# Designing a minibinder against ribosomal protein uL22

This site on bacterial large ribosomal subunit protein uL22 posed a mixed chemical problem. Hydrophobic side chains on its helices lay beside loops rich in aspartate, so a binder had to cover nonpolar surface while accommodating charges that are costly to strip of water.

Target sequence: MGQLRIKDKSQRDGYKPNQSIAILRYAHISPLKARLVLREIQGKDVGDALYLLAVIPKKAARIAEKVLKSVIANAEQKGLDLDRLYIKKAVADDGPILKKWIPRAHGRATMVRKRLSHITIVLEEKPEGKEEE

Starting minibinder, 76 residues: NRLFFFLKALLKELKALLKENKGSPYARAIIKYYFIILIAYRRMAKGKLSPKERKRVIKYYRKAKKLVKKIKREEQ

This is the structural model for those sequences.
């Protein structure tokens, strides 16, 4: 028998008791464009991240904002304190490629390839009280 | 439920303040508490809060009201 893949779900990022996760699969944004925006919110307080995404004039920021709002709502349902949440992890994974034909002049069409993304945001609750002196 | 209507009124206040304070140093805090209060409001619309949930919602309300009072004081 080969290697068994056994992972306790409770040990995964996003599923720990002090964490919340949201995943948007098949987002219509390239992973490269998504990662540029996601790196800007990595490690930030959820309020700072919401503000930053609101002011960035990019499609990837609108998509990331949607995911962030969803993961904050998930955190509330889980009973986490929304005041103490920060972005533990913000990543984009490569999704499938869509082939799309764009109509052109004179009855022609051009094939374009659009790589989709799977966007993951994990929030973590900071300990109550000060993080350090 | 009195807290529910307080949250609704506070959402209107925060939305108006955000429009007046675009680009100000307060915009970051307004956006944060607007969304936190919105989540609490929607949660209360769905059913009764546990005591722990109610304590958190009251804490959020107080912090957001303190922010609103601070901004309005500085606008005078």
């Amino acid at each position: 028998m080969g290697q068994l893949r056994i992972k306790d779900k409770s040990q995964r990022d996003g599923y720990k008791p002090n964490q919340s996760i949201a995943i948007l699969r098949y987002a219509h944004i390239s992973p490269l464009k998504a990662r540029l925006v996601l790196r800007e919110i990595q490690g930030k307080d959820v309020g700072d991240a919401l503000y930053l995404l609101a002011v960035i004039p990019k499609k990837a920021a609108r998509i990331a904002e949607k995911v962030l709002k969803s993961v904050i709502a998930n955190a509330e349902q889980k009973g986490l304190d929304l005041d103490r949440l920060y972005i533990k992890k913000a990543v984009a994974d490569d999704g499938p490629i869509l082939k799309k034909w764009i109509p052109r002049a004179h009855g022609r069409a051009t094939m374009v390839r659009k790589r989709l993304s799977h966007i993951t945001i994990v929030l973590e609750e900071k300990p109550e009280g000060k993080e350090e002196e | 439920n009195r807290l529910f209507f307080f949250l609704k009124a506070l959402l209107k206040e925060l939305k108006a303040l955000l429009k007046e304070n675009k680009g100000s140093p307060y915009a970051r805090a307004i956006i944060k508490y607007y969304f936190i209060i919105l989540i609490a409001y929607r949660r209360m619309a769905k059913g009764k809060l546990s005591p722990k949930e109610r304590k958190r919602v009251i804490k959020y309300y107080r912090k957001a009201k303190k922010l609103v009072k601070k901004i309005k004081r500085e606008e005078q």

Nothing was measured here; the structures and outcomes were all computed predictions. Each mutant was made from the best design so far and compared with it.

## Arg56Glu

Arg56Glu was worth a look, because it greatly impaired predicted binding. On binder helix 3, Arg56 had hydrogen-bonded to the backbone of target Gly79 and rested against target Asp81. The mutant could not be placed reliably. Glutamate cannot donate that hydrogen bond, and its charge probably suited the acidic loop poorly.

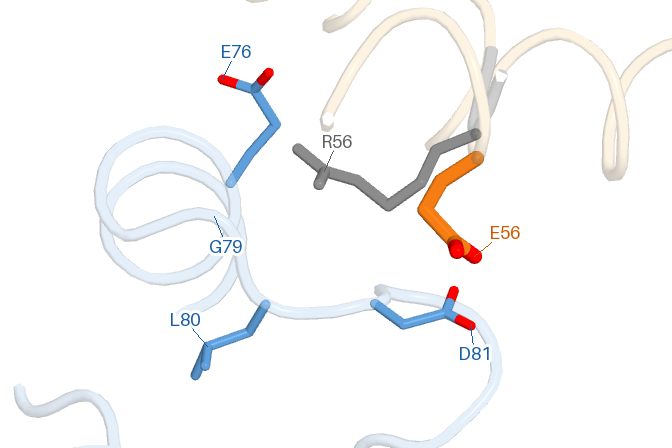
Arg56Glu laid onto the earlier pose, with the old side chain gray, the new one orange, and target Glu76, Gly79, Leu80 and Asp81 blue. The close-ups each come from a single predicted structure, whose polar contacts are dashed; the text follows the consensus of the predictions, so the two can differ.

## Arg28Pro

The Arg28Pro mutant's predicted engagement with the target intensified. On binder helix 2, arginine had leaned on target Tyr51, whereas proline touched both Tyr51 and Asp48. Binder Lys32 also reached target Val46, while binder Ile39 and Arg43 drew back from target Leu82 and Glu76, respectively. Proline is often tolerated near the start of a helix, and its compact ring may have fitted this surface better. Pro28 was carried forward.

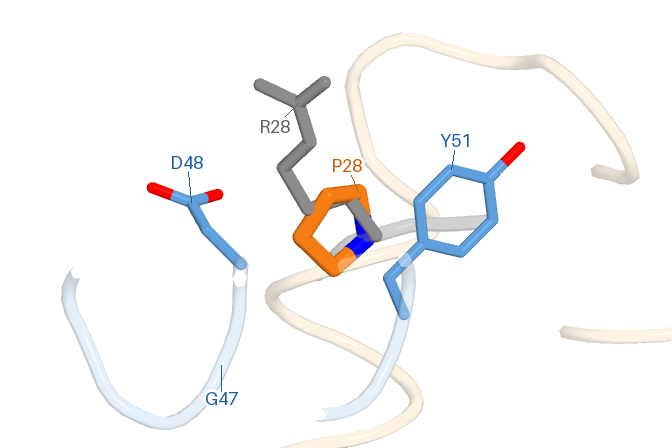
Arg28Pro beside target Gly47, Asp48 and Tyr51.

## Ile31His

For modelled binding, Ile31His was detrimental. Ile31, on binder helix 2, had covered target Leu50 and Tyr51. Histidine kept only Tyr51, and binder Lys32 lost target Val46. The polar ring was probably a poorer partner for the leucine.

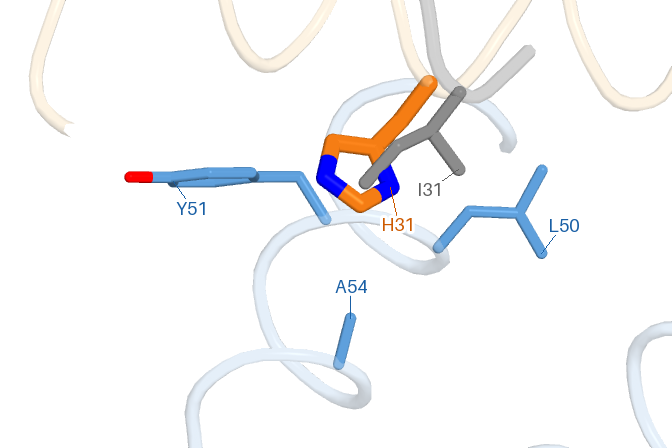
Ile31His beside target Leu50, Tyr51 and Ala54.

## Asn1Asp, Ser24Gly and Ile39Leu

Asn1Asp, Ser24Gly and Ile39Leu deserved a look, because together they impaired predicted binding. Binder loop positions 1 and 24 had no consistent target contact before or after. On helix 2, Leu39 retained isoleucine's contacts with target Ile72 and Ala73 but lost target Glu76. The altered branching may have mattered, though the loop replacements could also have contributed.

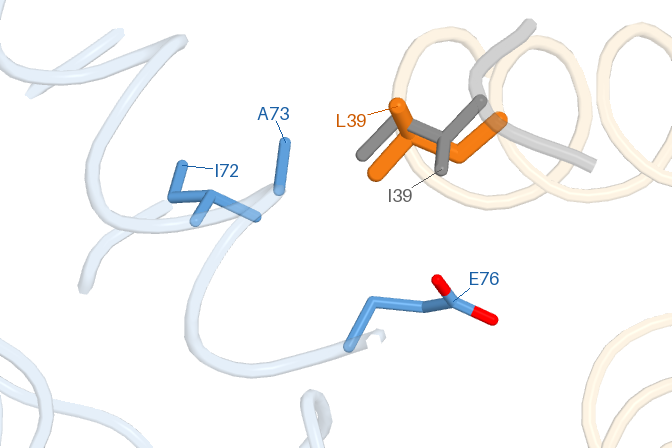
Ile39Leu beside target Ile72, Ala73 and Glu76.

## Arg43Ile

The Arg43Ile mutant's computed engagement faded sharply. Arg43, on binder helix 2, had only grazed target Glu76. Isoleucine settled against it, and binder Tyr33 and Lys63 gained packing with target Asp83. These contacts did not explain the loss, although removing a positive charge near an acidic surface was a possible cause.

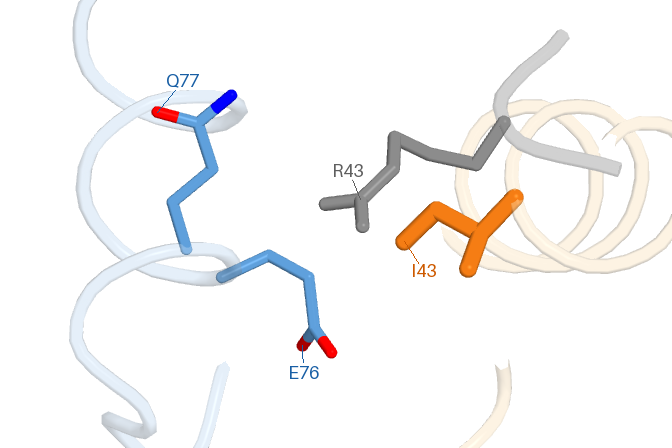
Arg43Ile beside target Glu76 and Gln77.

## Pro28Ile, Phe35Asp and Arg43Ser

For predicted binding, the combination of Pro28Ile, Phe35Asp and Arg43Ser was severely detrimental. On binder helix 2, Pro28 had met target Asp48 and Tyr51, Phe35 had covered target Leu50, Lys69 and Ile72, and Arg43 had brushed target Glu76. No dependable arrangement emerged afterward. Reduced nonpolar surface and positive charge were plausible causes, but no single replacement could be blamed.

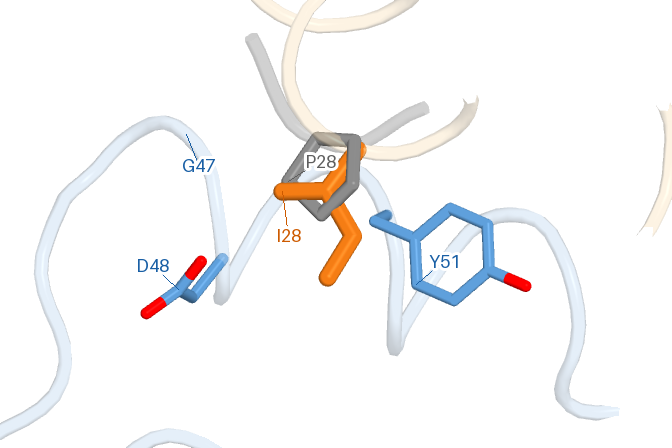
Pro28Ile beside target Gly47, Asp48 and Tyr51.

## Arg56Glu with Pro28 in place

Arg56Glu merited another look, because it greatly impaired modelled binding in this background too. Here binder Arg56 had formed a salt bridge with target Glu76, hydrogen-bonded to its backbone and touched target Gly79. The mutant shifted position, leaving Glu56 against target Val55. Charge repulsion could account for both results with this replacement.

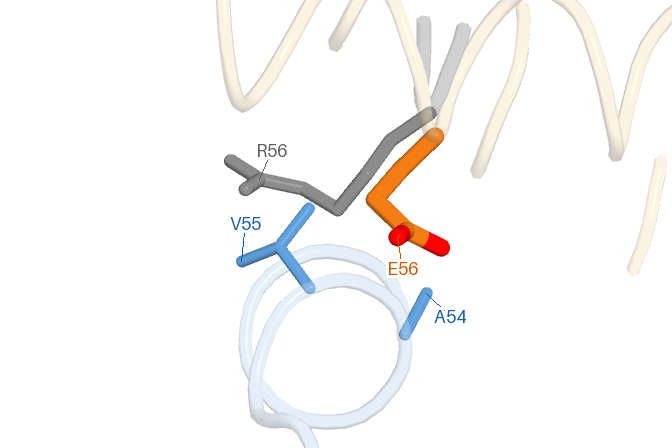
Arg56Glu beside target Ala54 and Val55, with the old binder laid onto the new pose.

## Pro28Phe, Lys32Asp and Phe35Leu

With Pro28Phe, Lys32Asp and Phe35Leu, predicted engagement fell steeply. Binder Lys32 had formed salt bridges with target Asp45 and Asp83, flanked on helix 2 by the packing of Pro28 and Phe35. The mutant's placement was uncertain. Putting a carboxylate between those aspartates was probably costly, though its effect was not isolated.

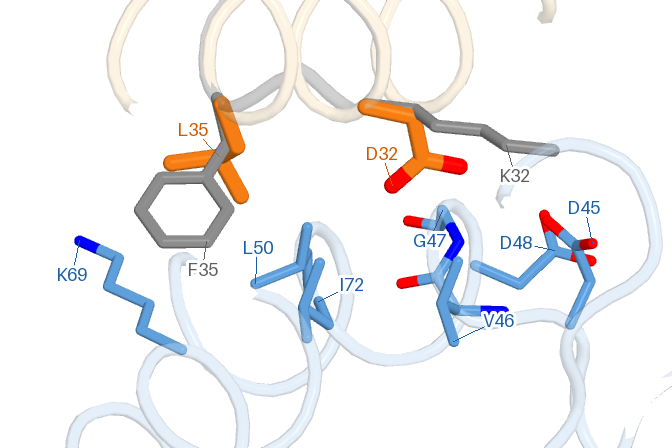
Lys32Asp and Phe35Leu laid onto the earlier pose, near target Asp45, Leu50, Lys69 and Ile72.

## Lys66Arg

For computed binding, Lys66Arg was roughly neutral. Neither side chain at this helix 3 position made lasting contact with the target, and the charge was conserved. The best design so far kept its lysine.

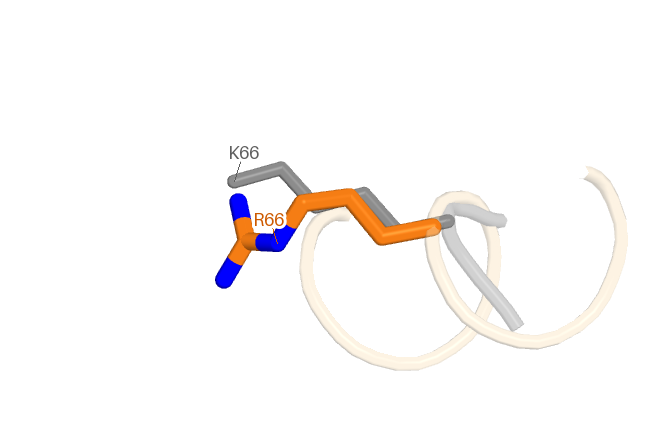
Lys66Arg, with no target residue close enough to draw.

## Ile39Ala

Ile39Ala was worth examining, because it greatly weakened predicted binding. Binder Ile39 had sat against target Ile72, Ala73 and Glu76, whereas alanine scarcely reached the surface. Binder Phe35 also lost target Ile72. A methyl group was apparently too small to fill this space and support the neighbouring packing.

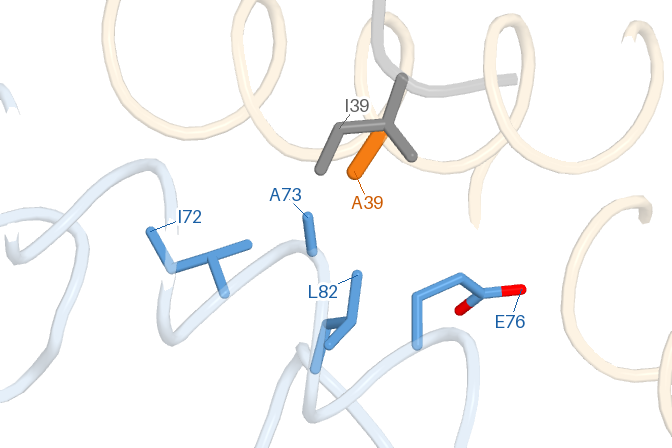
Ile39Ala beside target Ile72, Ala73, Glu76 and Leu82.

## Glu53Arg, Val57Ala and Lys66Arg

With Glu53Arg, Val57Ala and Lys66Arg, modelled engagement strengthened. None of these helix 3 positions had consistently touched the target in the best design so far, and 57 and 66 still did not. Arg53, however, formed a salt bridge with target Glu76 and met target Gln77. Binder Arg43 gained a hydrogen bond to the backbone of target Ala73, while binder Lys32 lost its bond to the backbone of target Asp83.

The charge reversal was the likeliest explanation, since Lys66Arg alone had been neutral, but a role for Val57Ala could not be excluded. All three replacements were carried forward.

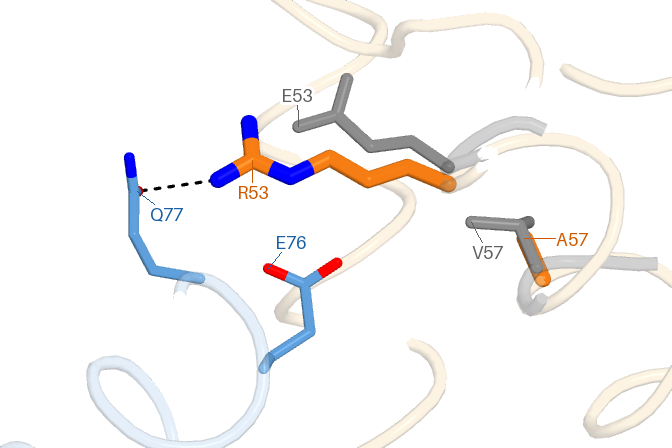
Glu53Arg and Val57Ala with target Glu76 and Gln77.

## Phe35Met

For predicted binding, Phe35Met was about neutral. At this stage binder Phe35 touched target Lys69 and Ile72, and methionine kept both while adding target Leu50. An aromatic ring therefore seemed dispensable here. The replacement was not retained.

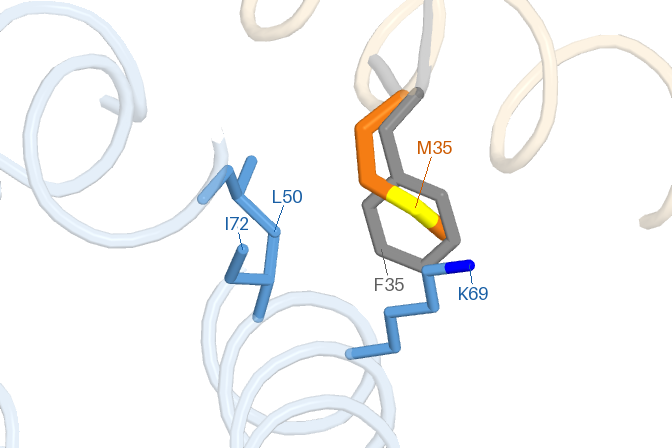
Phe35Met beside target Leu50, Lys69 and Ile72.

## Tyr60Lys

Tyr60Lys deserved attention, because it severely impaired computed binding. Tyr60, on binder helix 3, had lain against target Leu82 and Asp83 and hydrogen-bonded to the Leu82 backbone. Lysine gave up Leu82 and formed salt bridges with target Asp81 and Asp83. Meanwhile binder Lys32 traded its Asp83 salt bridge for packing and a backbone hydrogen bond, and binder Ile39 and Arg43 lost target Ala73. The new ion pairs apparently could not make up for the tyrosine's fit.

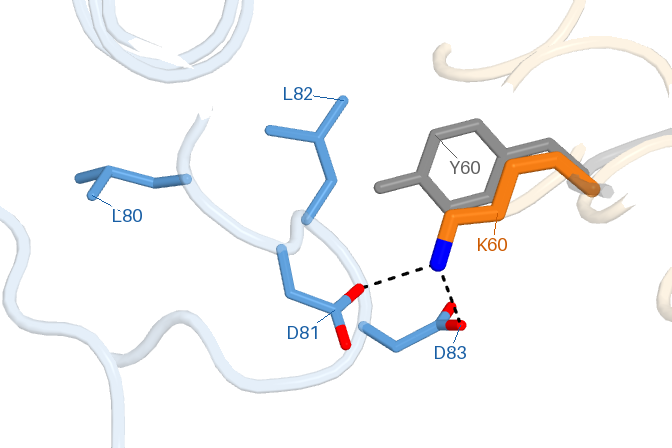
Tyr60Lys beside target Leu80, Asp81, Leu82 and Asp83.

## Lys32Arg

The Lys32Arg mutant's predicted engagement faded drastically. Binder Lys32 had bridged target Asp45 and Asp83 while lying along target Val46 and Gly47. Arginine yielded no trustworthy complex. Because the charge was unchanged, the bulkier guanidinium group may simply not have fitted.

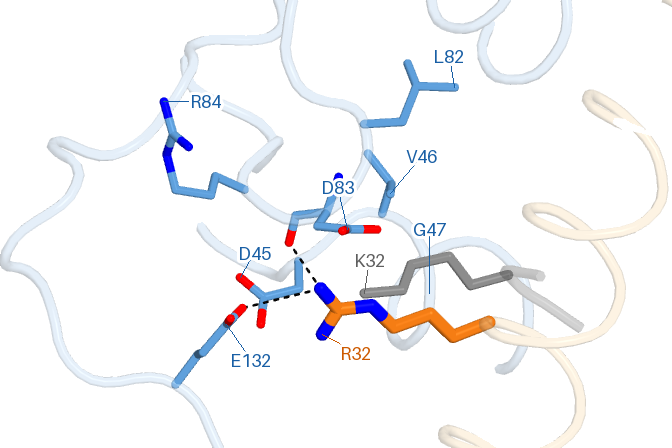
Lys32Arg near target Asp45, Val46, Gly47 and Asp83.

## Lys32Arg, Ile36Met and Arg43Lys

For modelled binding, combining Lys32Arg, Ile36Met and Arg43Lys was strongly detrimental. Along helix 2 from Lys32, binder Ile36 had touched target Leu82, and binder Arg43 had bonded to target Ala73 and Glu76. The mutant found no convincing placement. Lys32Arg alone had done likewise, so this said little about the other replacements.

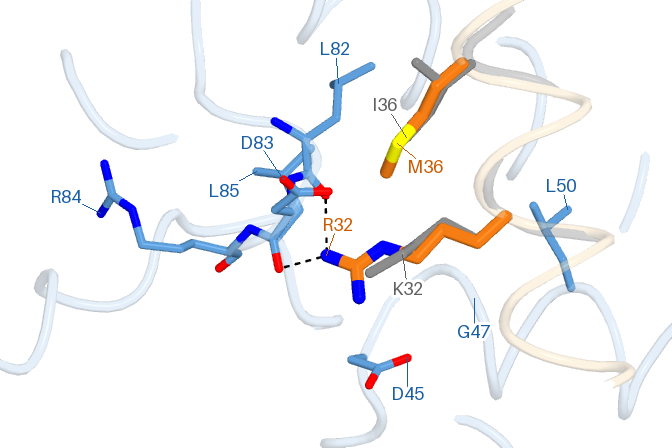
Lys32Arg and Ile36Met near target Asp45, Leu50, Leu82 and Asp83.

## Phe35Glu

Phe35Glu was worth a look, because it improved predicted binding. Binder Phe35 had contacted target Lys69 and Ile72, whereas glutamate lay against target Leu50 and Lys69. Its methylene groups may have supplied packing while its charge complemented the lysine, although no salt bridge was modelled. Glu35 was carried forward.

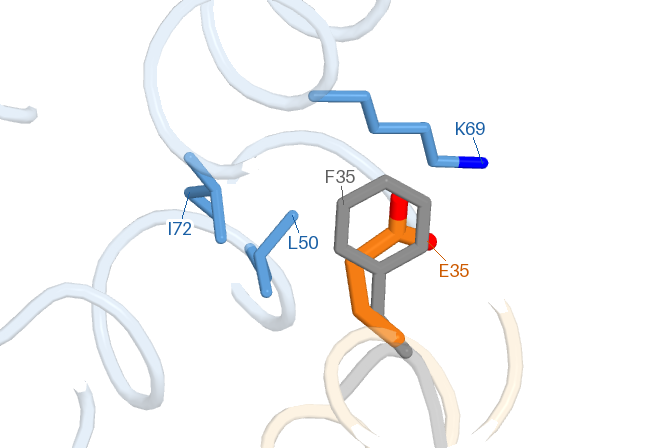
Phe35Glu beside target Leu50, Lys69 and Ile72.

## Lys22Asp

The Lys22Asp mutant's expected engagement dropped sharply. Lys22, in a binder loop, had only skimmed target Tyr51, yet the mutant could not be positioned with confidence. So slight a contact did not explain the result; altered loop shape or overall charge might have.

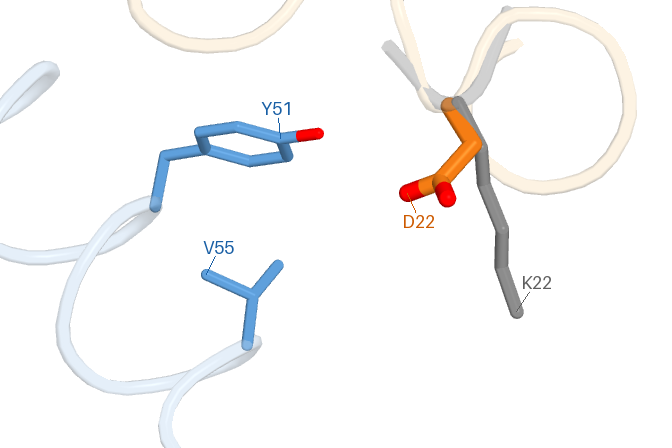
Lys22Asp laid onto the earlier pose, near target Tyr51 and Val55.

## Ile31Tyr

For predicted binding, Ile31Tyr was essentially neutral. Tyrosine preserved isoleucine's contacts with target Leu50 and Tyr51 and added target Ala54. Binder Glu35 reached target Ile72, but the backbone of binder Gly23 lost its hydrogen bond to target Tyr51. Unlike histidine, tyrosine still covered Leu50, which may explain why it was tolerated. Ile31 stayed.

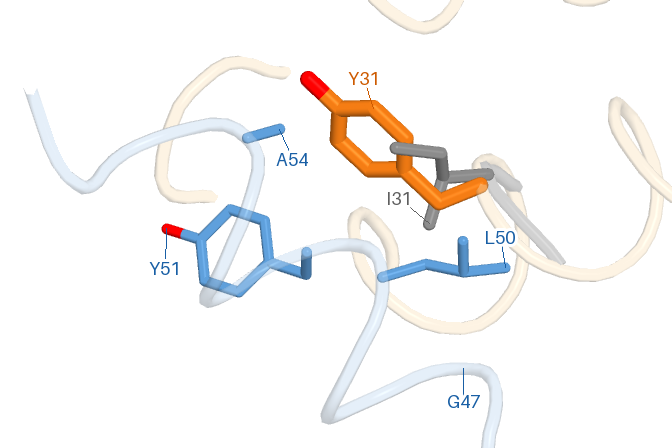
Ile31Tyr beside target Gly47, Leu50, Tyr51 and Ala54.

## The resulting design

The best design overall carried Arg28Pro, Phe35Glu, Glu53Arg, Val57Ala and Lys66Arg, and its predicted binding was far better than that of the starting design.

Final sequence: NRLFFFLKALLKELKALLKENKGSPYAPAIIKYYEIILIAYRRMAKGKLSPKRRKRAIKYYRKAKRLVKKIKREEQ

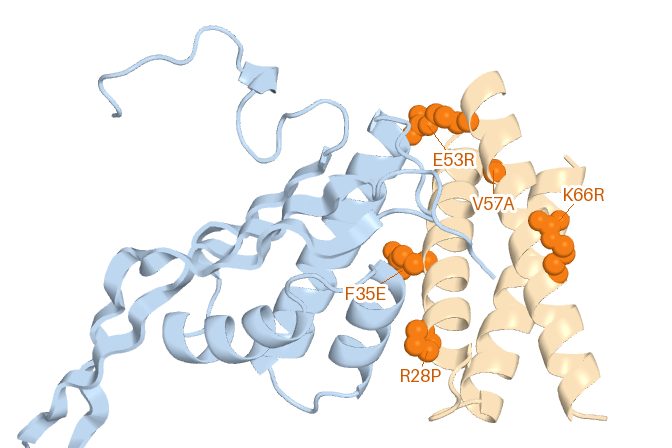
The whole final complex, with the target pale blue, the binder pale orange and side chains that differ from the start as orange spheres.

## What this target wanted from a binder

Along binder helix 2, the predictions favored proline at 28 against target Asp48 and Tyr51, a side chain at 31 that covered target Leu50, and isoleucine at 39 against target Ile72 and Ala73. At binder position 35, beside target Lys69, they preferred glutamate to phenylalanine.

Around the target's acidic residues, they favored positive charge of the right shape: binder Lys32 at target Asp83, and binder Arg43, Arg53 and Arg56 around target Glu76, though Arg53 was never tested alone. At binder position 60 they favored tyrosine, which both packed against target Leu82 and bonded to its backbone.

In the binder, the predictions argued against acidic residues at 22 or 56, histidine at 31, alanine at 39 and isoleucine at 43. They also argued against choosing by charge alone, since arginine at 32 and lysine at 60 both fared far worse despite facing target aspartates.